# Tuning an antibody Fv against a pentapeptide repeat protein

The target, a pentapeptide repeat-containing protein from Actinomycetes: PDRSGADLAGADLRGADLRRADLRGTVLIGADLRRADLRGADLLGADTRGADLGGTDLRDALFLTRTQLDAARGDRVTHLPAWADRPAHWPA

The starting antibody Fv, heavy and light variable domains: VH: EVQLVESGGGLVQPGGSLRLSCAASGFTLSSYSMHWVRQAPGKGLEWVASILIILGLTSYADSVKGRFTISADTSKNTAYLQMNSLRAEDTAVYYCARKVRHNRPYSGVERNSYWGQGTLVTVSS VL: DIQMTQSPSSLSASVGDRVTITCRASQSSGNYVAWYQQKPGSAPSLLIYSASSLASGVPSRFSGSRSGTDFTLTISSLQPEDFATYYCQQSGEGMRSTFGQGTKVEIK

Structure prediction before any mutation:
């Protein structure tokens, strides 16, 4: 089921297959998304503050913003769409 | 206040099927992971299956994969475990649980887990 | 799957004793480890989550700790109501999970 605005704060989504998922407006504050597959997922308005994107696949993610990446934590193996520069505060 | 009630257990022959239900009250299933855990007589706890309901994400223990299906009906606030091709080693009390969210940055009510009382499944000739 | 090797399998102790139960993960689970108490005929109940955080309503004599892949549940002063079986559970594999084998605590 698709419900934008879901409260997934702190949720354990490690390794989840979220390809093409509707995450519009989803509260992902502090969520653990390490190694999750978010290819084609719709992130419009999602709140990613403190989310862990280590190893997360964000290629082709829709409506992903630089602000959302900056608010999150990632690492050197986080897979970003081609347009996105890697945030400076992420470990090398 | 938060309650989980399992039903649907019983005696079944090997190769048979049962569907277990986990009716939830006191919370809405949609933002939570729900879990089935079983315990064979005299044995320890074994995780069986999990679902994160709003996103439809599922995971299964290798011992049941391909035979069991976890699902939920949010309009009835109920999770299910469809068990097919049952074997003697599936004999157990089956619990449903709402597991604590380890990383939740707020909300004190998320600092516990909730379990039903269990439903016995016996697979015997 | 990450295996949780729990020890001891059983122990006997007197009221007032300090009791320690250990689980070792076969590979890192992070802090995604919970401890449960189960009394005969009842469902498990949560004691510790996130390796060291006390669940709501759990007496302060219970504590959890982590050193690398070793996780410890401690009961600082055993009480008669603490007769039970204890289990660790790792959830460090996304939606997948495993339990330790359990430790039965008998009170002399």
């Amino acid at each position: 089921p698709d419900r934008s605005g879901a409260d997934l704060a702190g949720a354990d989504l490690r390794g989840a297959d979220l390809r093409r998922a509707d995450l519009r407006g989803t509260v992902l504050i502090g969520a653990d998304l390490r190694r999750a597959d978010l290819r084609g997922a719709d992130l419009l308005g999602a709140d990613t503050r403190g989310a862990d994107l280590g190893g997360t696949d964000l290629r082709d993610a829709l409506f992903l913003t630089r602000t959302q990446l900056d608010a999150a934590r990632g690492d050197r193996v986080t897979h970003l769409p081609a347009w996105a520069d890697r945030p400076a505060h992420w470990p090398a | 206040e938060v309650q989980l009630v399992e039903s649907g257990g019983g005696l079944v022959q090997p190769g048979g099927s049962l569907r277990l239900s986990c009716a939830a009250s006191g919370f809405t299933l949609s933002s939570y992971s729900m879990h089935w855990v079983r315990q064979a007589p005299g044995k320890g706890l074994e995780w069986v299956a999990s679902i994160l309901i709003i996103l439809g994400l599922t995971s299964y223990a290798d011992s049941v994969k391909g035979r069991f299906t976890i699902s939920a009906d949010t309009s009835k606030n109920t999770a299910y475990l469809q068990m097919n091709s049952l074997r003697a080693e599936d004999t157990a009390v089956y619990y449903c649980a709402r597991k604590v969210r380890h990383n939740r940055p707020y909300s004190g009510v998320e600092r516990n887990s909730y379990w039903g009382q269990g439903t016995l499944v016996t697979v015997s000739s | 799957d990450i295996q949780m090797t729990q020890s001891p399998s059983s122990l006997s102790a007197s009221v007032g004793d300090r009791v320690t139960i250990t689980c070792r993960a076969s590979q890192s689970s992070g802090n995604y480890v919970a401890w449960y108490q189960q009394k005969p005929g009842s469902a498990p109940s949560l004691l510790i989550y996130s390796a060291s955080s006390l669940a709501s309503g759990v007496p302060s004599r219970f504590s959890g700790s982590r050193s690398g892949t070793d996780f410890t549940l401690t009961i600082s002063s055993l009480q008669p109501e603490d007769f039970a079986t204890y289990y660790c559970q790792q959830s460090g594999e996304g939606m997948r999970s495993t339990f330790g084998q359990g430790t039965k605590v008998e009170i002399k």

The site was a patch of target loops where leucines and alanines lay among charged residues such as Arg3, Asp7, Arg14 and Asp32. The heavy chain sat over the stretch from Arg3 to Ala11, and the light chain met Arg14 and Asp32. Numbering runs sequentially along each chain, without an antibody numbering scheme.

Every structure, gain, loss and tie here was computed, not measured. Each design was built on and compared with the incumbent, the best design up to that point.

## The heavy-chain loops

The first design put tyrosine in place of heavy-chain Leu57 and glutamine in place of heavy-chain Pro105. Leu57, in CDR-H2, had grazed the target's Leu13, Ala16, Asp17 and Leu18, while Pro105, in CDR-H3, had rested on Ala9. The prediction was a regression from the incumbent. No reliable pose emerged, and the blame could not be divided between the replacements.

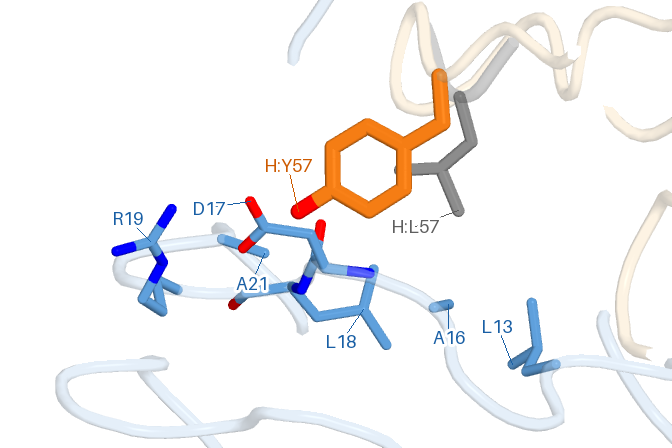
Tyrosine in place of heavy-chain Leu57, overlaid on the earlier pose near target Leu13, Ala16, Asp17 and Leu18, with the old side chain gray, the new one orange and the target blue. Each close-up shows one of several predicted models, with close polar atoms joined by dashes; a bond that most other predictions lack is treated as absent in the text.

Next came proline in place of heavy-chain Leu57, at that same light contact with Leu13 and Ala16 through Leu18. This was a probable impairment, and the binder could not be placed with confidence. Proline is shorter and restricts the backbone, so it may have lost reach or bent the loop.

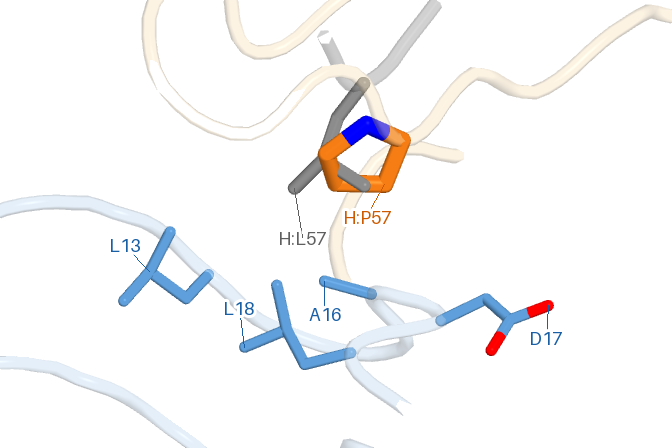
Proline in place of heavy-chain Leu57, with target Leu13, Ala16, Asp17 and Leu18.

Phenylalanine in place of heavy-chain Leu57 offered an aromatic ring to the residues the leucine had brushed. The complex was predicted to be looser than the incumbent's, and its pose was uncertain. Hydrophobicity alone was evidently not enough, and leucine's branched, flexible shape may have suited this surface better than any of the rings tried.

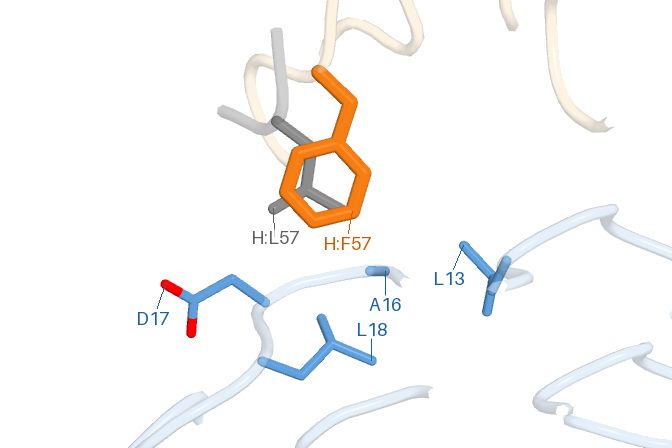
Phenylalanine in place of heavy-chain Leu57, with target Leu13, Ala16, Asp17 and Leu18.

Nearby, tyrosine went in place of heavy-chain Leu55, which had lightly touched the target's Leu8, Leu13, Leu18 and Leu23. Computationally, this design bound less well than the incumbent. It gave no dependable pose, but a bulky ring with a polar tip plausibly fitted poorly among those leucines.

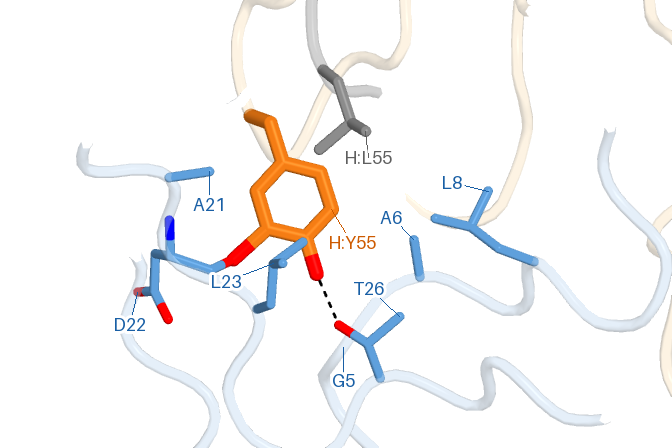
Tyrosine in place of heavy-chain Leu55, with target residues including Leu8, Ala21 and Leu23.

In CDR-H1, arginine was tried in place of heavy-chain Ser31, which had just reached the target's Asp7 and Leu8. The estimate was a step back from the incumbent, with no settled pose. Although Asp7 offered an opposite charge, arginine may have been too long here, or been repelled by the target's Arg3.

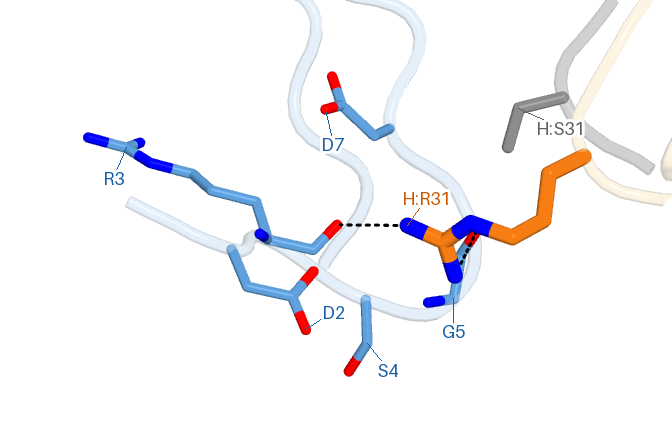
Arginine in place of heavy-chain Ser31, with target Asp2, Arg3 and Asp7.

Arginine in place of heavy-chain Pro105 changed a residue that had lain against the target's Ala9. A loss was the probable result, and the pose was again unreliable. Proline both stiffens a loop and supplies a compact nonpolar surface. Arginine, like the earlier glutamine, would have given up both.

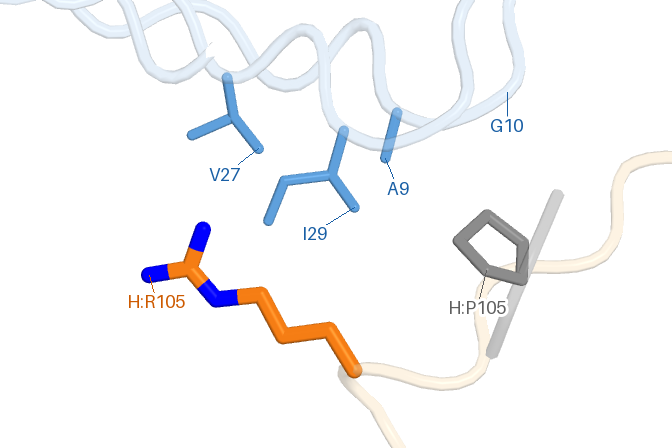
Arginine in place of heavy-chain Pro105, overlaid on the earlier pose near target Ala9, Gly10, Val27 and Ile29.

Threonine in place of heavy-chain Ile54 altered the CDR-H2 residue that had leaned on the target's Arg3. The modelled complex was likely looser than the incumbent's, and no trustworthy pose was found. Threonine keeps isoleucine's branching but is smaller and carries a hydroxyl, which suggested that this position preferred a fully nonpolar side chain.

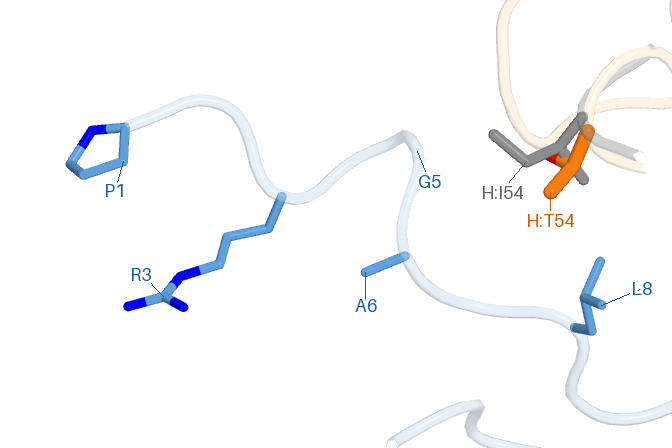
Threonine in place of heavy-chain Ile54, with target Arg3, Ala6 and Leu8.

Tyrosine in place of heavy-chain Arg104 removed a salt bridge between CDR-H3 and the target's Asp7. In the calculation, this design bound favorably, and it became the incumbent. The tyrosine settled against Ala9. Salt bridges near solvent often contribute little, because water competes for both charges, so covering the alanine with a ring may have been worth more.

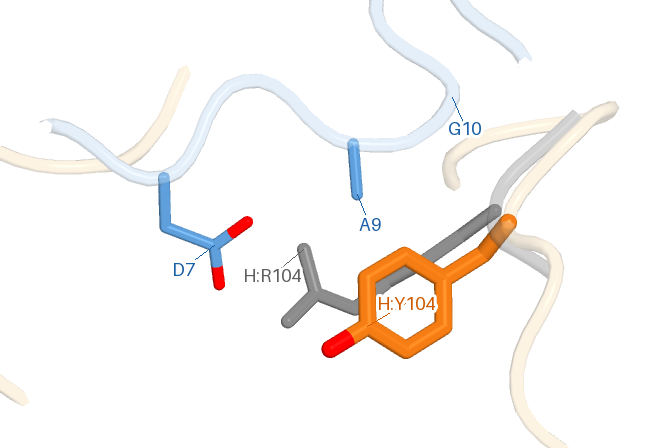
Tyrosine in place of heavy-chain Arg104, with target Asp7, Ala9 and Gly10.

## CDR-L1 and the target's Arg14

With heavy-chain Tyr104 carried forward, tryptophan went in place of light-chain Tyr32. That tyrosine had lain against the target's Asp12 and Arg14 and hydrogen-bonded to the target's Asp32. The prediction was a large regression, with no credible pose. Tryptophan is wider and cannot put a donor where the tyrosine hydroxyl sat, so it probably matched this charged cluster poorly.

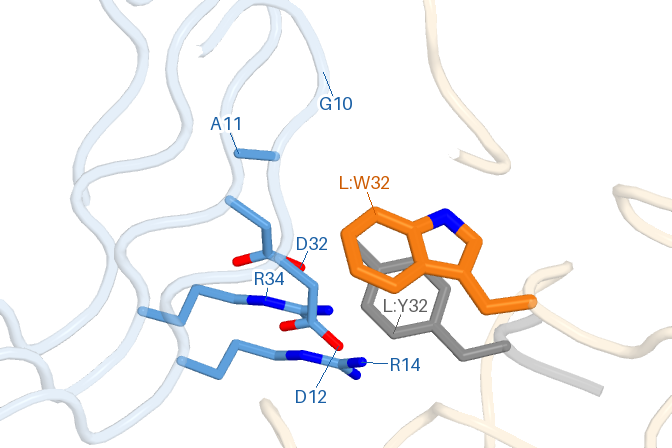
Tryptophan in place of light-chain Tyr32, with target Asp12, Arg14, Asp32 and Arg34.

Tyrosine in place of light-chain Ser29 enlarged a residue that had only skimmed the target's Arg14. This was a probable improvement, and a large one, so it became the incumbent. The tyrosine made only glancing contact with Arg14 and Arg34, while heavy-chain Leu55 now packed against the target's Leu13. Such slight local contacts did not explain the size of the gain. The larger side chain may have helped seat the whole Fv.

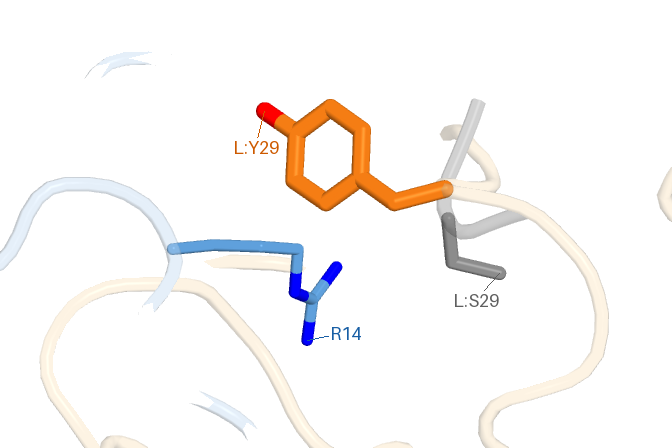
Tyrosine in place of light-chain Ser29, with target Arg14.

## CDR-H3 and the loops on either side

On the incumbent bearing both new tyrosines, proline was tried in place of heavy-chain Val100, which had no consistent target contact. The complex was expected to be looser. The proline also stayed off the target, but neighboring heavy-chain Arg101 lost its packing against Leu8, even as light-chain Tyr29 gained a backbone hydrogen bond to Arg14. The proline probably acted indirectly, by reshaping CDR-H3.

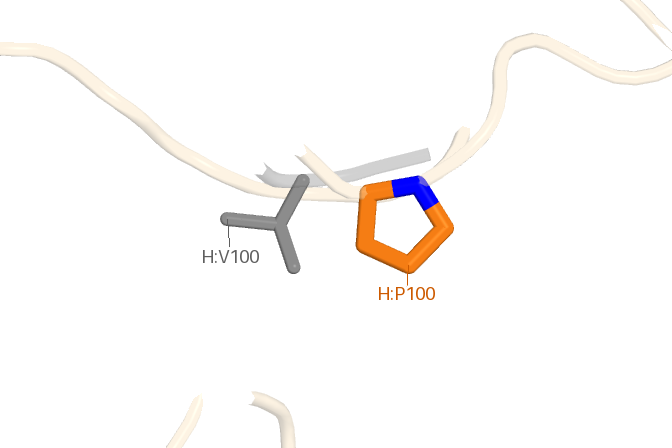
Proline in place of heavy-chain Val100, with no target residue near enough to be drawn.

Another design combined glycine in place of heavy-chain Arg101 with histidine in place of light-chain Tyr32. The arginine had hydrogen-bonded to the backbone of the target's Asp7 and Ala9 and packed against Leu8 and Ala11. The tyrosine had contacted the target's Asp12, Arg14 and Asp32. Computed binding was far poorer than the incumbent's.

The glycine made no lasting contact, and the histidine kept only Arg14. The pose shifted, heavy-chain Leu55 left Leu13 and Leu18, and heavy-chain Pro105 left Ala9. Weakening an anchor on each chain probably let the Fv slide, though neither replacement's share could be isolated.

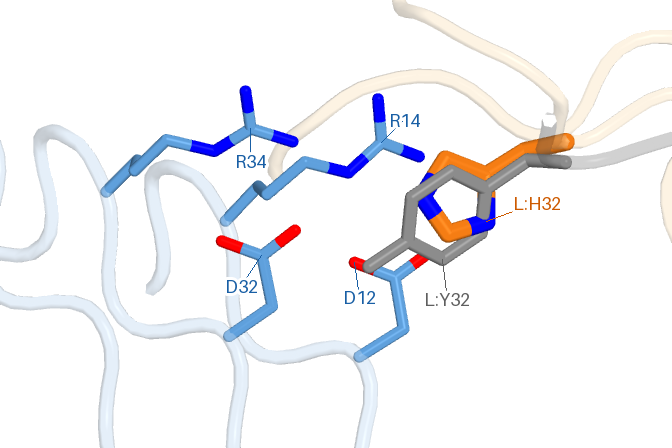
Histidine in place of light-chain Tyr32, with target Asp12, Arg14, Asp32 and Arg34.

Threonine in place of light-chain Tyr29 shortened the side chain that had brushed the target's Arg14 and Arg34. The estimate was a steep fall from the incumbent. Threonine still grazed Arg14, but packing was lost between heavy-chain Leu55 and target Leu13, light-chain Tyr32 and target Asp32, and light-chain Glu93 and target Arg14. As with the original serine, a small side chain here seemed to leave other parts of the interface less well seated.

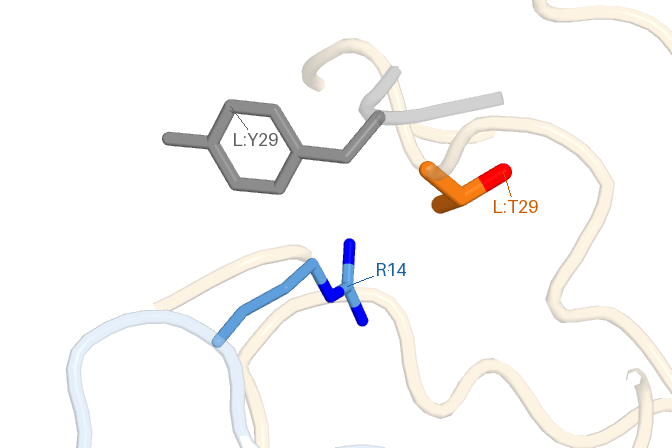
Threonine in place of light-chain Tyr29, with target Arg14.

Valine in place of heavy-chain Ile54 was paired with glutamate in place of heavy-chain Lys99. In the incumbent, the isoleucine had packed against the target's Arg3 and Ala6, with a backbone hydrogen bond to Arg3, and the lysine had made no regular contact. The pair was a probable improvement, and both were carried forward.

Valine kept those contacts and added Leu8, while the glutamate stayed clear of the target. Valine is about the size of the threonine tried earlier, which fitted a preference for nonpolar character here. Still, the charge reversal at position 99 could have acted through the loop or at a distance, so neither replacement could take the credit alone.

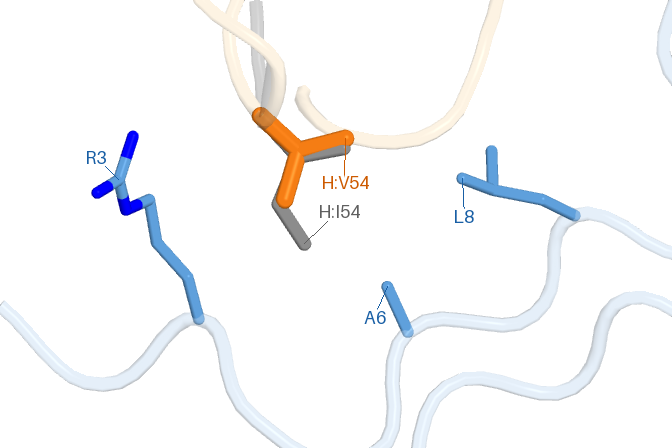
Valine in place of heavy-chain Ile54, with target Arg3, Ala6 and Leu8.

## The light chain and the charged cluster

The next design had phenylalanine in place of light-chain Tyr29 and arginine in place of light-chain Tyr32. The former tyrosine had grazed the target's Arg14, and the latter had packed on Asp12 and Arg14 and hydrogen-bonded to the target's Asp32. The complex was predicted to be much looser than the incumbent's, and no convincing pose appeared. Repulsion from the target's Arg14 and Arg34 was a plausible cause, but the phenylalanine's part remained unknown.

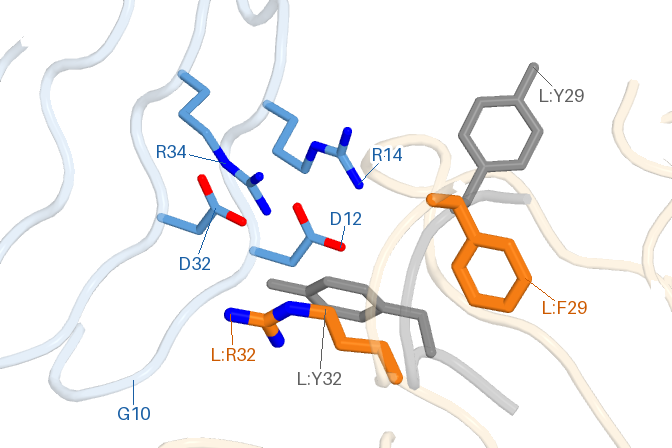
Phenylalanine in place of light-chain Tyr29 and arginine in place of light-chain Tyr32, with target Asp12, Arg14, Asp32 and Arg34.

Aspartate in place of heavy-chain Ser31 came with glutamate in place of light-chain Tyr32. The serine had skimmed the target's Ala6, Asp7 and Leu8, and the tyrosine had held its contacts with the target's Asp12, Arg14 and Asp32. Computationally, this design bound comparably to the incumbent, which was retained.

The aspartate kept the serine's light contacts. The glutamate formed salt bridges with Arg14 and Arg34 but sat close to the like charge of the target's Asp32. Heavy-chain Tyr104 traded Ala9 for the target's Gly50, heavy-chain Pro105 lost Ala9 and Ile29, and light-chain Glu93 picked up Gly15. The new attractions may have been cancelled by repulsion and lost packing.

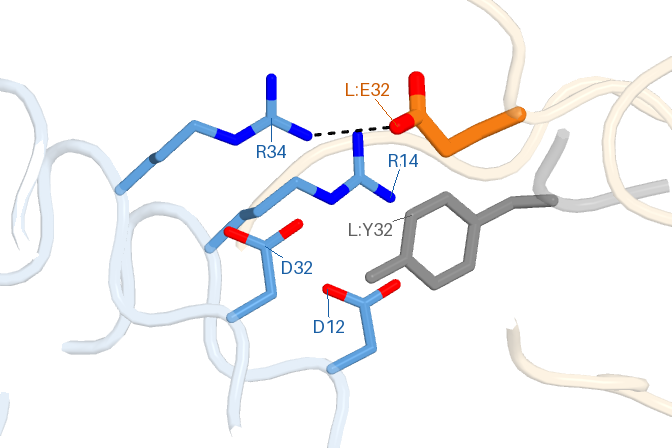
Glutamate in place of light-chain Tyr32, with target Asp12, Arg14, Asp32 and Arg34.

Methionine in place of light-chain Tyr29 was combined with glutamate in place of light-chain Ser91. The tyrosine had lightly touched the target's Arg14, and the serine, in CDR-L3, had hydrogen-bonded to it through its own backbone. The prediction was essentially no change, so the incumbent stayed. Methionine made no steady contact, and glutamate kept the backbone bond, which needs no particular side chain. Bulk may have mattered more than aromaticity at position 29, though the two replacements could also have offset each other.

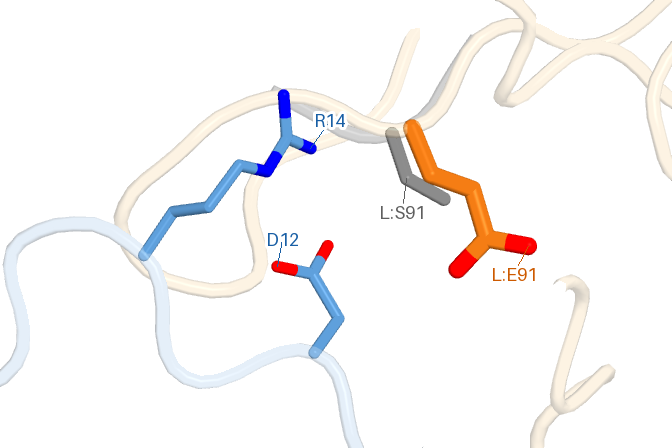
Glutamate in place of light-chain Ser91, with target Asp12 and Arg14.

## The whole interface

The best design carried heavy-chain Val54, Glu99 and Tyr104 together with light-chain Tyr29. It was predicted to bind far better than the starting Fv, with a confidently modelled interface.

Its sequence was: VH: EVQLVESGGGLVQPGGSLRLSCAASGFTLSSYSMHWVRQAPGKGLEWVASILIVLGLTSYADSVKGRFTISADTSKNTAYLQMNSLRAEDTAVYYCAREVRHNYPYSGVERNSYWGQGTLVTVSS VL: DIQMTQSPSSLSASVGDRVTITCRASQSYGNYVAWYQQKPGSAPSLLIYSASSLASGVPSRFSGSRSGTDFTLTISSLQPEDFATYYCQQSGEGMRSTFGQGTKVEIK

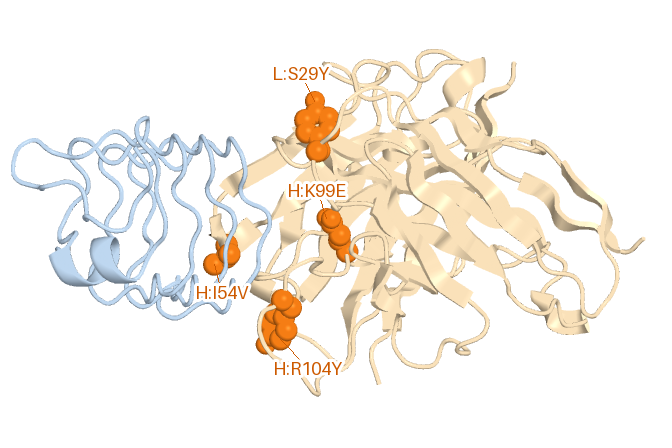
The final complex, with the target pale blue, the binder pale orange and the side chains that differ from the start as orange spheres.

On the heavy chain, the predictions favored aliphatic side chains over the target's Leu8, Leu13, Ala16 and Leu18, supplied by Leu52, Val54, Leu55 and Leu57. In CDR-H3, they favored Arg101 bonding to the backbone of the target's Asp7 and Ala9, with Tyr104 and Pro105 covering Ala9 and the proline also reaching Ile29.

On the light chain, the favored arrangement surrounded the target's Arg14. Ser91, Gly92 and Gly94 held it through backbone hydrogen bonds, and Glu93 packed against it while forming a salt bridge with the target's Arg35. Position 32 was best left as tyrosine, bonded to the target's Asp32, although glutamate held level in a paired design. Position 29 favored a large side chain, with tyrosine the best supported.

The predictions argued against aromatic rings at heavy-chain 55 and 57, proline at 57 or 100, threonine at 54, and arginine at 31 or 105. On the light chain, they disfavored small residues at 29 and tryptophan at 32, with histidine and arginine there suspect from paired designs. Overall, they favored snug nonpolar packing and well-placed hydrogen bonds over simply adding opposite charges.